# Mutating a nanobody against a TonB C-terminal domain

The surface covered by this nanobody consisted of an exposed β-strand and the largely hydrophobic patch beside it, on a TonB C-terminal domain-containing protein from Acidobacteriota. All structures and binding outcomes here were computed, and none was measured.

Target sequence: MRVTYTPKPSYTDSARQNQVQGKVTLRVTFLASGGIGNISTVKGLPNGLTEQAIAAARAIRFTPAMVNGQPRSVTRQVEFNFAIY

Starting nanobody: QVQLVESGGGLVQPGGSLRLSCAASGIDFRSSYMGWYRQAPGKQRELVARSDSDGKIYYADSVKGRFTISRDNDKSTVYLQMNSLKPEDTAVYYCNIKESFSRNRFSITSWGQGTQVTVSS

Folding the sequences together gives this model.
Amino acid sequence: MRVTYTPKPSYTDSARQNQVQGKVTLRVTFLASGGIGNISTVKGLPNGLTEQAIAAARAIRFTPAMVNGQPRSVTRQVEFNFAIY
Amino acid sequence: QVQLVESGGGLVQPGGSLRLSCAASGIDFRSSYMGWYRQAPGKQRELVARSDSDGKIYYADSVKGRFTISRDNDKSTVYLQMNSLKPEDTAVYYCNIKESFSRNRFSITSWGQGTQVTVSS
Repeated sequence: MRVTYTPKPSYTDSARQNQVQGKVTLRVTFLASGGIGNISTVKGLPNGLTEQAIAAARAIRFTPAMVNGQPRSVTRQVEFNFAIY
Repeated sequence: QVQLVESGGGLVQPGGSLRLSCAASGIDFRSSYMGWYRQAPGKQRELVARSDSDGKIYYADSVKGRFTISRDNDKSTVYLQMNSLKPEDTAVYYCNIKESFSRNRFSITSWGQGTQVTVSS
């Protein structure tokens, strides 16, 4: 499985105001079909950032994993890093 | 498809040596962060050694001078040479590889299933 587009999640106004920073960790299923499947939260952030990371994960584009020439669904742990510059 | 296969664990006497291997496939091995972690029963998983994509190497204080991490980019394999083994080194050892994108704003982490290392007193 190879990622071809990495989305940039949006900050929420409340997270920016509260200076919330850090990593959201998700478990994402990359479907054999080329779509994004189940998403579960391993570690979240408050103020809507977990929800923003989930929305961004749905926009990930990728080439499906191949086993013996057949596309296969795979589940991977992904991280979105939120930082205020 | 990313696959991590650890090998080289086993039972060894104190003062002995083991070499762990982790063969990786389906990733850009040369640009990845690589590490070895361990978890003893009832304890949290801890970082043992890490090789960053820029070549910088980190060791936990408890293994410094005894353990050496290395990589062979042509074989897509990361190694952990463990010398002067002690009973407190007994744990399941895990290979970890992290692919980073967008200046580390997004990353994908892969773990091996682990290999048991037992140092008998």

Numbering runs sequentially along each chain and follows no antibody scheme. At the start, the binder's CDR3 loop lay along the strand, with R105, S107 and T109 making backbone hydrogen bonds to target N81, E79 and Q77. Between them, F106 rested against target T6, I60, V78 and F80, and I108 against target R76 and V78. Each round mutated the best design so far, called the template.

## Round 1: F106Y/T109I

With F106Y/T109I applied, predicted binding was roughly maintained. Y106 hydrogen-bonded to target T6 but lost touch with target I60 and V78, while I109 added side-chain contact with target Q77 and E79. Gains and losses may have cancelled, and the starting design remained the template.

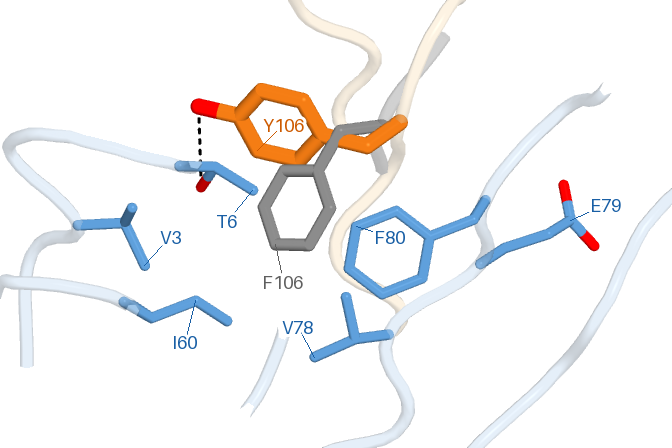
F106Y with target V3, T6, I60, V78 and F80, showing the old side chain in gray, the new in orange and the target in blue. Here and below, any dashes link polar atoms that lie close in one sampled model; the text follows the consensus of the predictions, so the two can differ.

## Round 2: S107A/I108L

S107A/I108L was tried, and modelled binding rose. A107 gave up serine's hydrogen bond to target E79 but kept the backbone pairing. L108 traded target V78 for V3, which binder F106 now also reached, and binder S110 gained a hydrogen bond to target R76. Better hydrophobic coverage may have outweighed the lost bond. Both mutations entered the template.

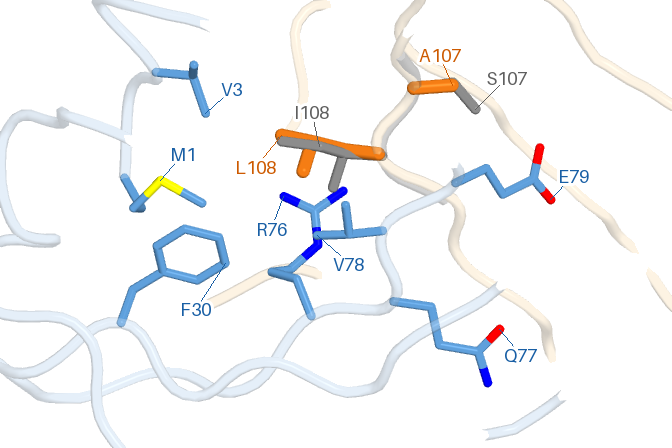
S107A/I108L with target V3, R76, V78 and E79.

## Round 3: N104T/F106W/A107Y/T109N

N104T/F106W/A107Y/T109N rendered the binder less sticky in the prediction. W106 kept phenylalanine's contacts and bonded to the backbone of target P7, and T104 reached target T6. However, N109 lost side-chain contact with target Q77 and E79, binder S102 lost its bond to target T6, and L108 left target V3. The larger rings may have displaced their neighbours.

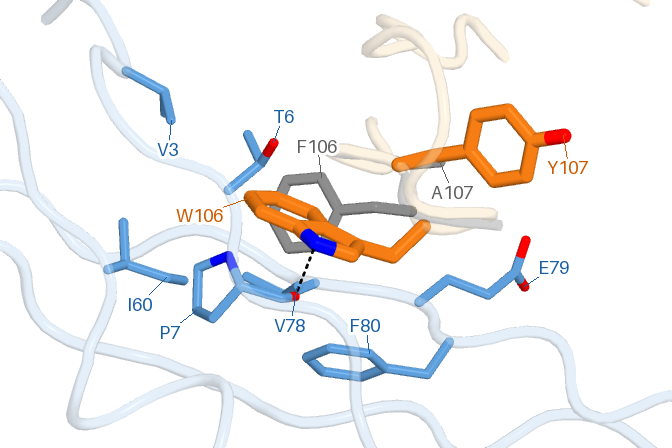
F106W/A107Y with target T6, P7, I60, E79 and F80.

## Round 4: E99P/F101W

In the E99P/F101W variant, computed recognition of the target was far poorer. In the template, E99 formed a salt bridge with target R76, and F101 leaned on target V3 and T6. The variant could not be placed reliably, so the lost charge, proline's rigid backbone and tryptophan's bulk all remained possible causes.

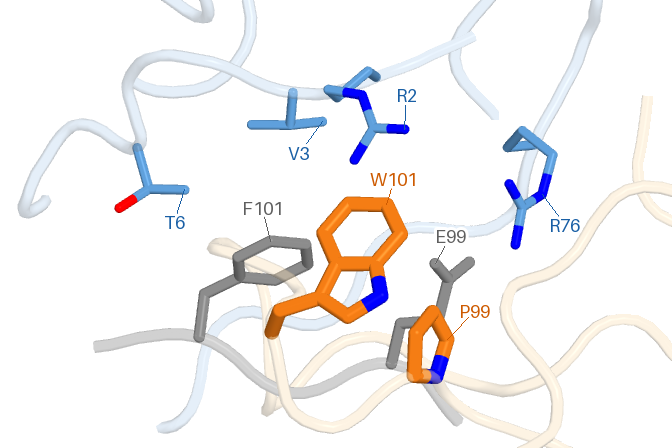
E99P/F101W laid onto the template's pose, with target R2, V3, T6 and R76.

## Round 5: E99Y/F106Y

Engineered into the template, E99Y/F106Y greatly loosened predicted binding. No trustworthy pose emerged. Because Y106 had been tolerated in round 1, albeit in another background, suspicion fell on E99Y, which removed the acid that had paired with target R76.

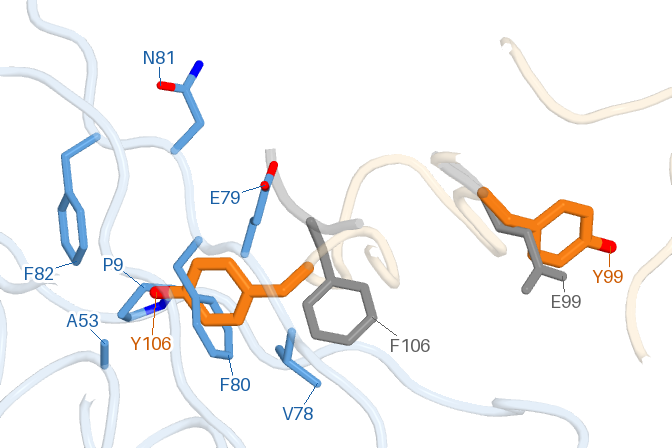
E99Y/F106Y laid onto the template's pose, with target P9, V78, E79, F80 and F82.

## Round 6: N104R/F106K

The modelled interface of N104R/F106K was far worse than the template's. N104 had only grazed target N81, whereas F106 had occupied the hydrophobic patch. Burying a charged lysine there would probably be costly, though without a dependable pose this remained an inference.

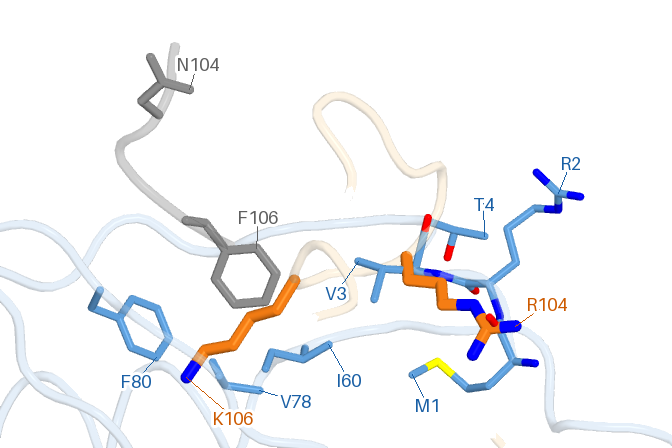
N104R/F106K laid onto the template's pose, with target V3, I60, V78 and F80.

## Round 7: A107F/S110Q

With A107F/S110Q applied, binding was expected to stay about the same. F107 lay against target E79, and Q110 preserved the hydrogen bond to target R76. Meanwhile, binder F106 lost target V3 and T109 lost target E79, perhaps offsetting the ring's new contact. The template did not change.

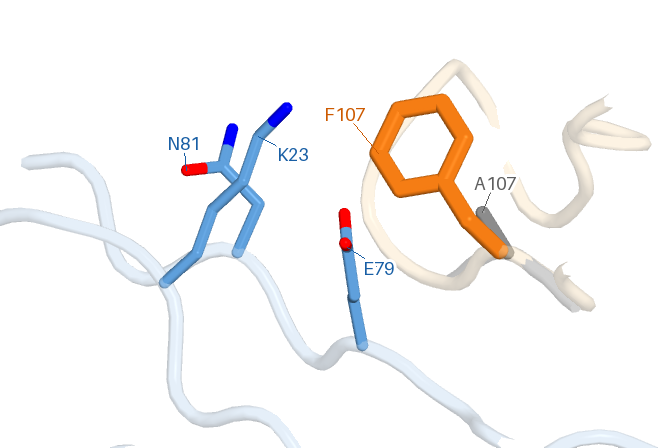
A107F with target K23, E79 and N81.

## Round 8: F101L/F106M

When F101L/F106M was tried, computed binding rose. L101 kept target V3 but released T6, while M106 released target V3 and held T6, I60, V78 and F80. Nearby, binder N104 gained a backbone hydrogen bond to target N81, and R105 met target K8. Replacing rigid rings with more adaptable hydrophobic chains may have let the loop settle. Both mutations were carried forward.

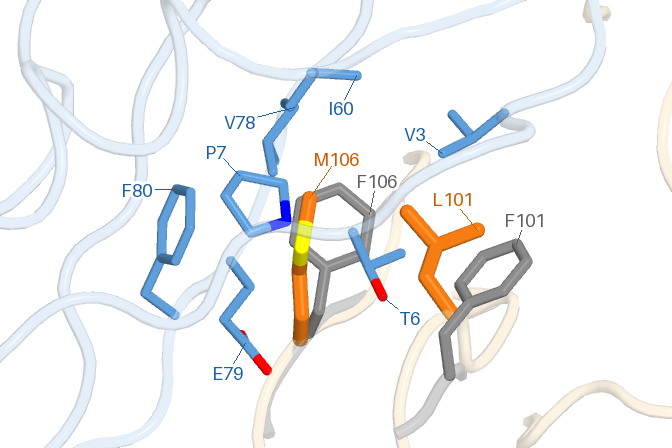
F101L/F106M with target V3, T6, I60, V78 and F80.

## Round 9: E99P/S110A

E99P/S110A made the modelled binder far less sticky. Both original residues had engaged target R76, E99 through a salt bridge and S110 through a hydrogen bond, and neither new side chain could do the same. No reliable pose was found, and proline may also have distorted the loop.

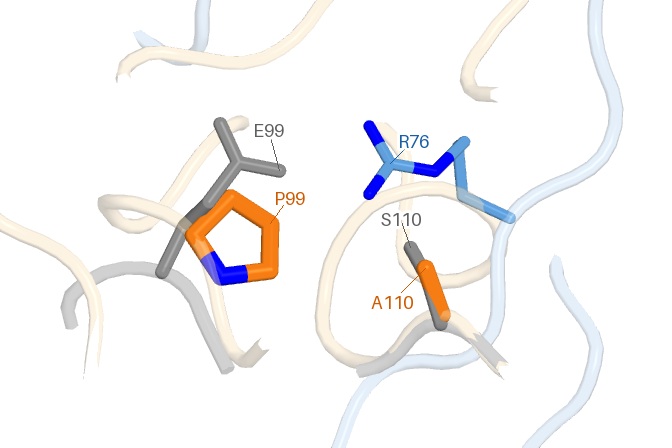
E99P/S110A laid onto the template's pose, with target R76.

## Round 10: K56R/L101Y/R105D/M106I

In the K56R/L101Y/R105D/M106I variant, predicted recognition was poorer. I106 no longer reached target I60 or V78, suggesting that a short, branched chain fitted the patch less well. D105 kept its backbone pairing but lost contact with target K8, despite their opposite charges. Y101 added contact with target T6, and binder position 56 stayed outside the interface.

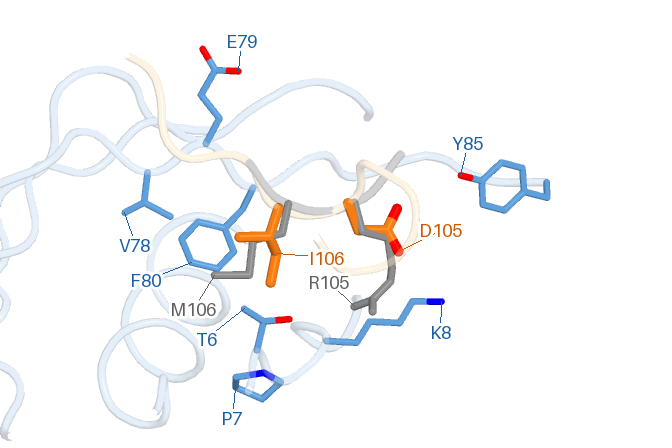
R105D/M106I with target T6, K8, V78 and F80.

## Round 11: S102L/T109L

Built into the template, S102L/T109L loosened computed binding. L102 pressed against target T6, which serine had only brushed, and L109 added contact with target E79. In exchange, binder K98 no longer rested against target E79, and N104 lost its bond to target N81. The added bulk may have disturbed more useful contacts than it made.

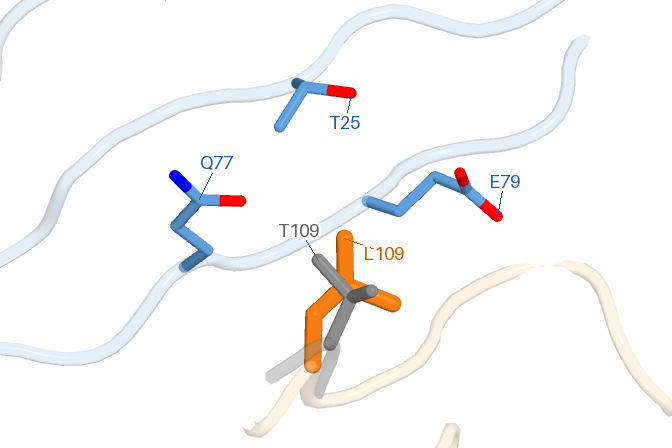
T109L with target T25, Q77 and E79.

## Round 12: S102G/A107V/T109N/S110D

The predicted interface of S102G/A107V/T109N/S110D was better than the template's. D110 turned serine's hydrogen bond with target R76 into a salt bridge and also bonded to the backbone of target Q77. N109 hydrogen-bonded to target E79, while contacts at binder positions 102 and 107 were unchanged. In CDR1, G26 paired with the backbone of target M1, and I27 met target R76.

Better polar matching along the strand plausibly helped, although no single mutation could be credited, and N109 had also appeared in the weaker variant of round 3. All four joined the template.

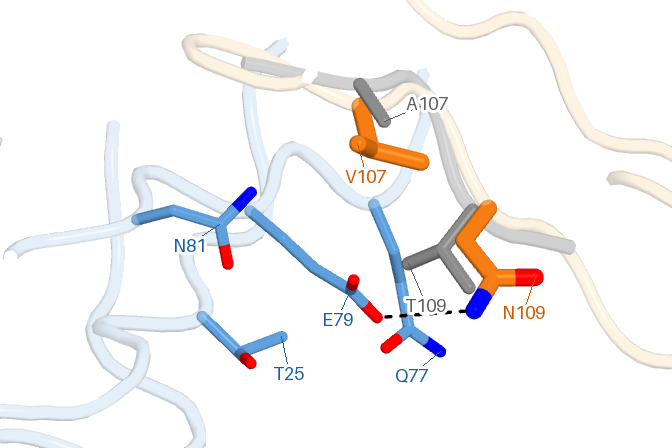
A107V/T109N with target T25, Q77, E79 and N81.

## Round 13: R105I/N109V

With R105I/N109V applied, expected binding was sharply reduced. In the template, R105 stretched along target P7, K8 and P9 and bonded to the backbone of target T6, P7 and N81. I105 touched only target T6 and F80, V109 made no lasting contact, and the pose shifted. Losing strand pairing at both positions probably unseated the loop.

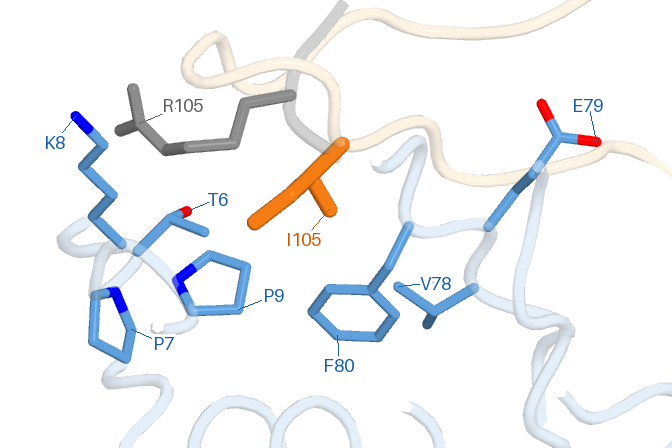
R105I with target T6, P7, K8, P9 and F80.

## Round 14: I27E/L108S

I27E/L108S was tried, and modelled binding dropped steeply. Binder I27 and L108 had both lain against target R76, with L108 also covering target V78. The variant had no convincing pose. Arginine has a greasy stem as well as a charged tip, so these polar replacements may have removed useful hydrophobic cover.

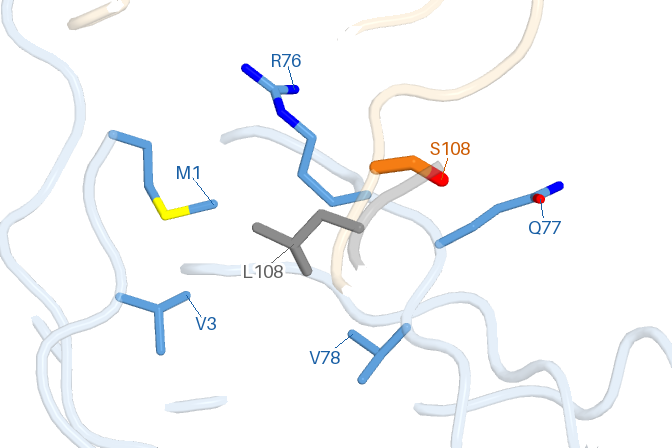
L108S with target V3, R76, Q77 and V78.

## Round 15: M34V/V107A

M34V/V107A left the binder less sticky in the prediction. Neither residue at binder position 34 steadily touched the target, and A107 kept the backbone bond to target E79, so direct contacts did not explain the result. An indirect effect was possible, since binder L101, N104 and R105 lost contacts with target T6, N81 and P9, respectively.

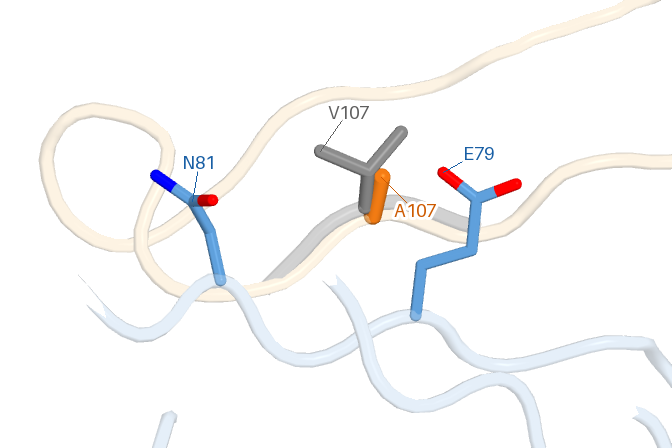
V107A with target E79 and N81.

## Round 16: G26K/L101I/R105F/L108V

In the G26K/L101I/R105F/L108V variant, computed recognition was far poorer. The binder took a different pose, in which F105 occupied the patch formerly held by M106, and V108 took over N109's pairing with target Q77. K26 lost target M1, and I101 kept only target V3. The new aromatic residue may have competed for the patch, pulling the loop out of register by one position.

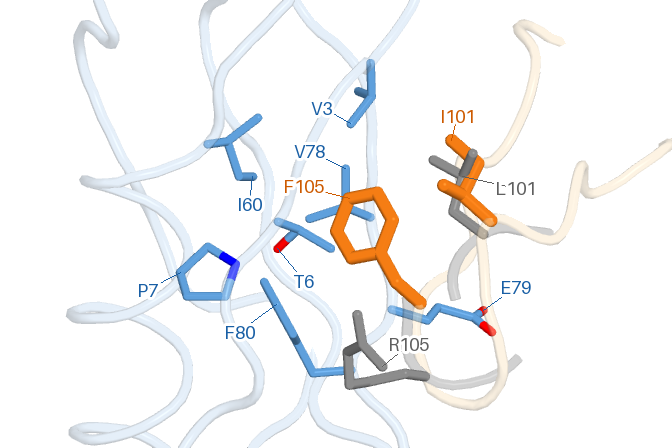
L101I/R105F with target V3, T6, I60, V78 and F80.

## Round 17: S53V/R105G/N109V/D110S

Introduced into the template, S53V/R105G/N109V/D110S loosened predicted binding. G105 kept only its backbone bond to target N81, V109 lost the hydrogen bond to target E79, and S110 held target R76 by a hydrogen bond instead of a salt bridge. Binder position 53 remained uninvolved. The pose shifted and CDR1 contacts were lost, plausibly because those polar side chains had helped position the loop.

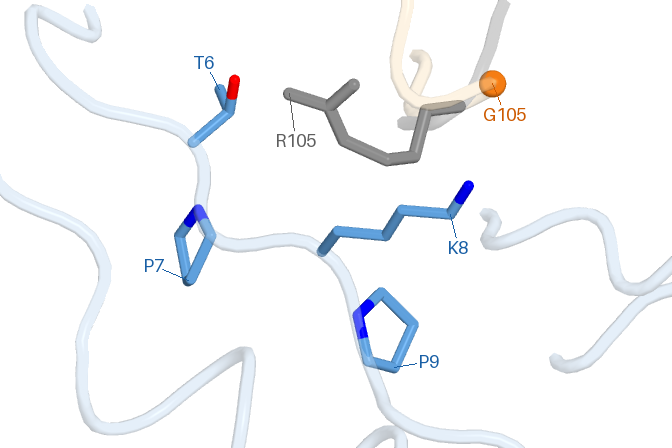
R105G with target T6, P7, K8 and P9.

## Round 18: G26I/L101H/V107Q/N109T

The modelled interface of G26I/L101H/V107Q/N109T was worse than the template's. I26 added contact with target A65 and V74, and H101 and Q107 kept their predecessors' contacts. However, T109 lost target E79, and binder D110 and N104 lost their bonds to target Q77 and N81. These losses apparently outweighed the gains, which included a renewed salt bridge from binder E99 to target R76.

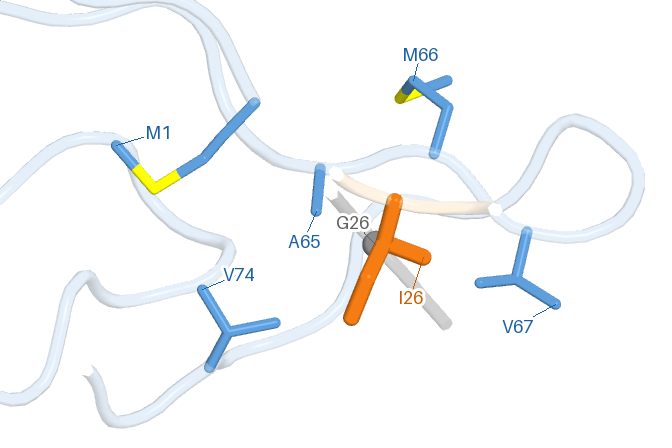
G26I with target M1, A65, V67 and V74.

## The final design

The best design was the template from round 12, predicted to bind far better than the starting nanobody and modelled with a confident interface. Relative to the start, it carried F101L/S102G/F106M/S107V/I108L/T109N/S110D.

Final nanobody: QVQLVESGGGLVQPGGSLRLSCAASGIDFRSSYMGWYRQAPGKQRELVARSDSDGKIYYADSVKGRFTISRDNDKSTVYLQMNSLKPEDTAVYYCNIKESLGRNRMVLNDWGQGTQVTVSS

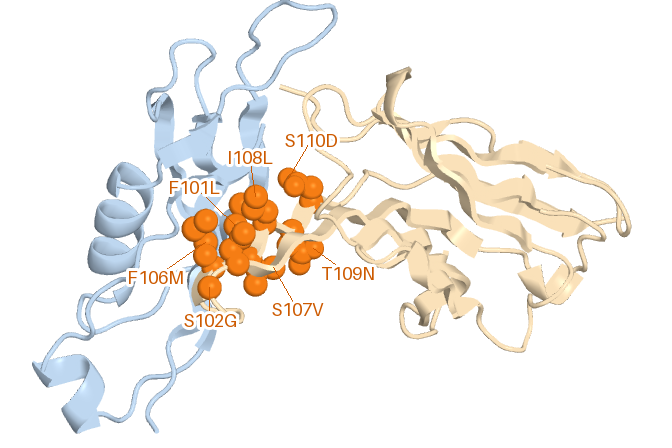
The final complex, with the target in pale blue, the binder in pale orange and side chains that differ from the start as orange spheres.

## What this target wants from a binder

The predictions favored a CDR3 paired in register with the target's exposed strand, through backbone bonds from binder positions 105, 107 and 109 to target N81, E79 and Q77. Because mutations always came in groups, the preferences at individual positions were inferences.

The hydrophobic patch was best served by methionine at binder position 106, reaching target I60, V78 and F80, with leucines at 101 and 108 and I27 against target R76. Around this core, the favored side chains were polar: arginine at 105 along target T6 to P9, asparagine at 109 facing target E79, and aspartate at 110 pairing with target R76. Binder position 107, finally a valine, kept its backbone bond with side chains of many sizes.

The predictions argued against a charge at binder position 106, polar replacements at 27 and 108, and any of the tested substitutes for R105, especially hydrophobic ones that could compete for the patch. Every variant replacing binder E99 also fared far worse, although its salt bridge was not among the final contacts. Extra bulk generally brought no predicted benefit when it cost hydrogen bonds along the strand.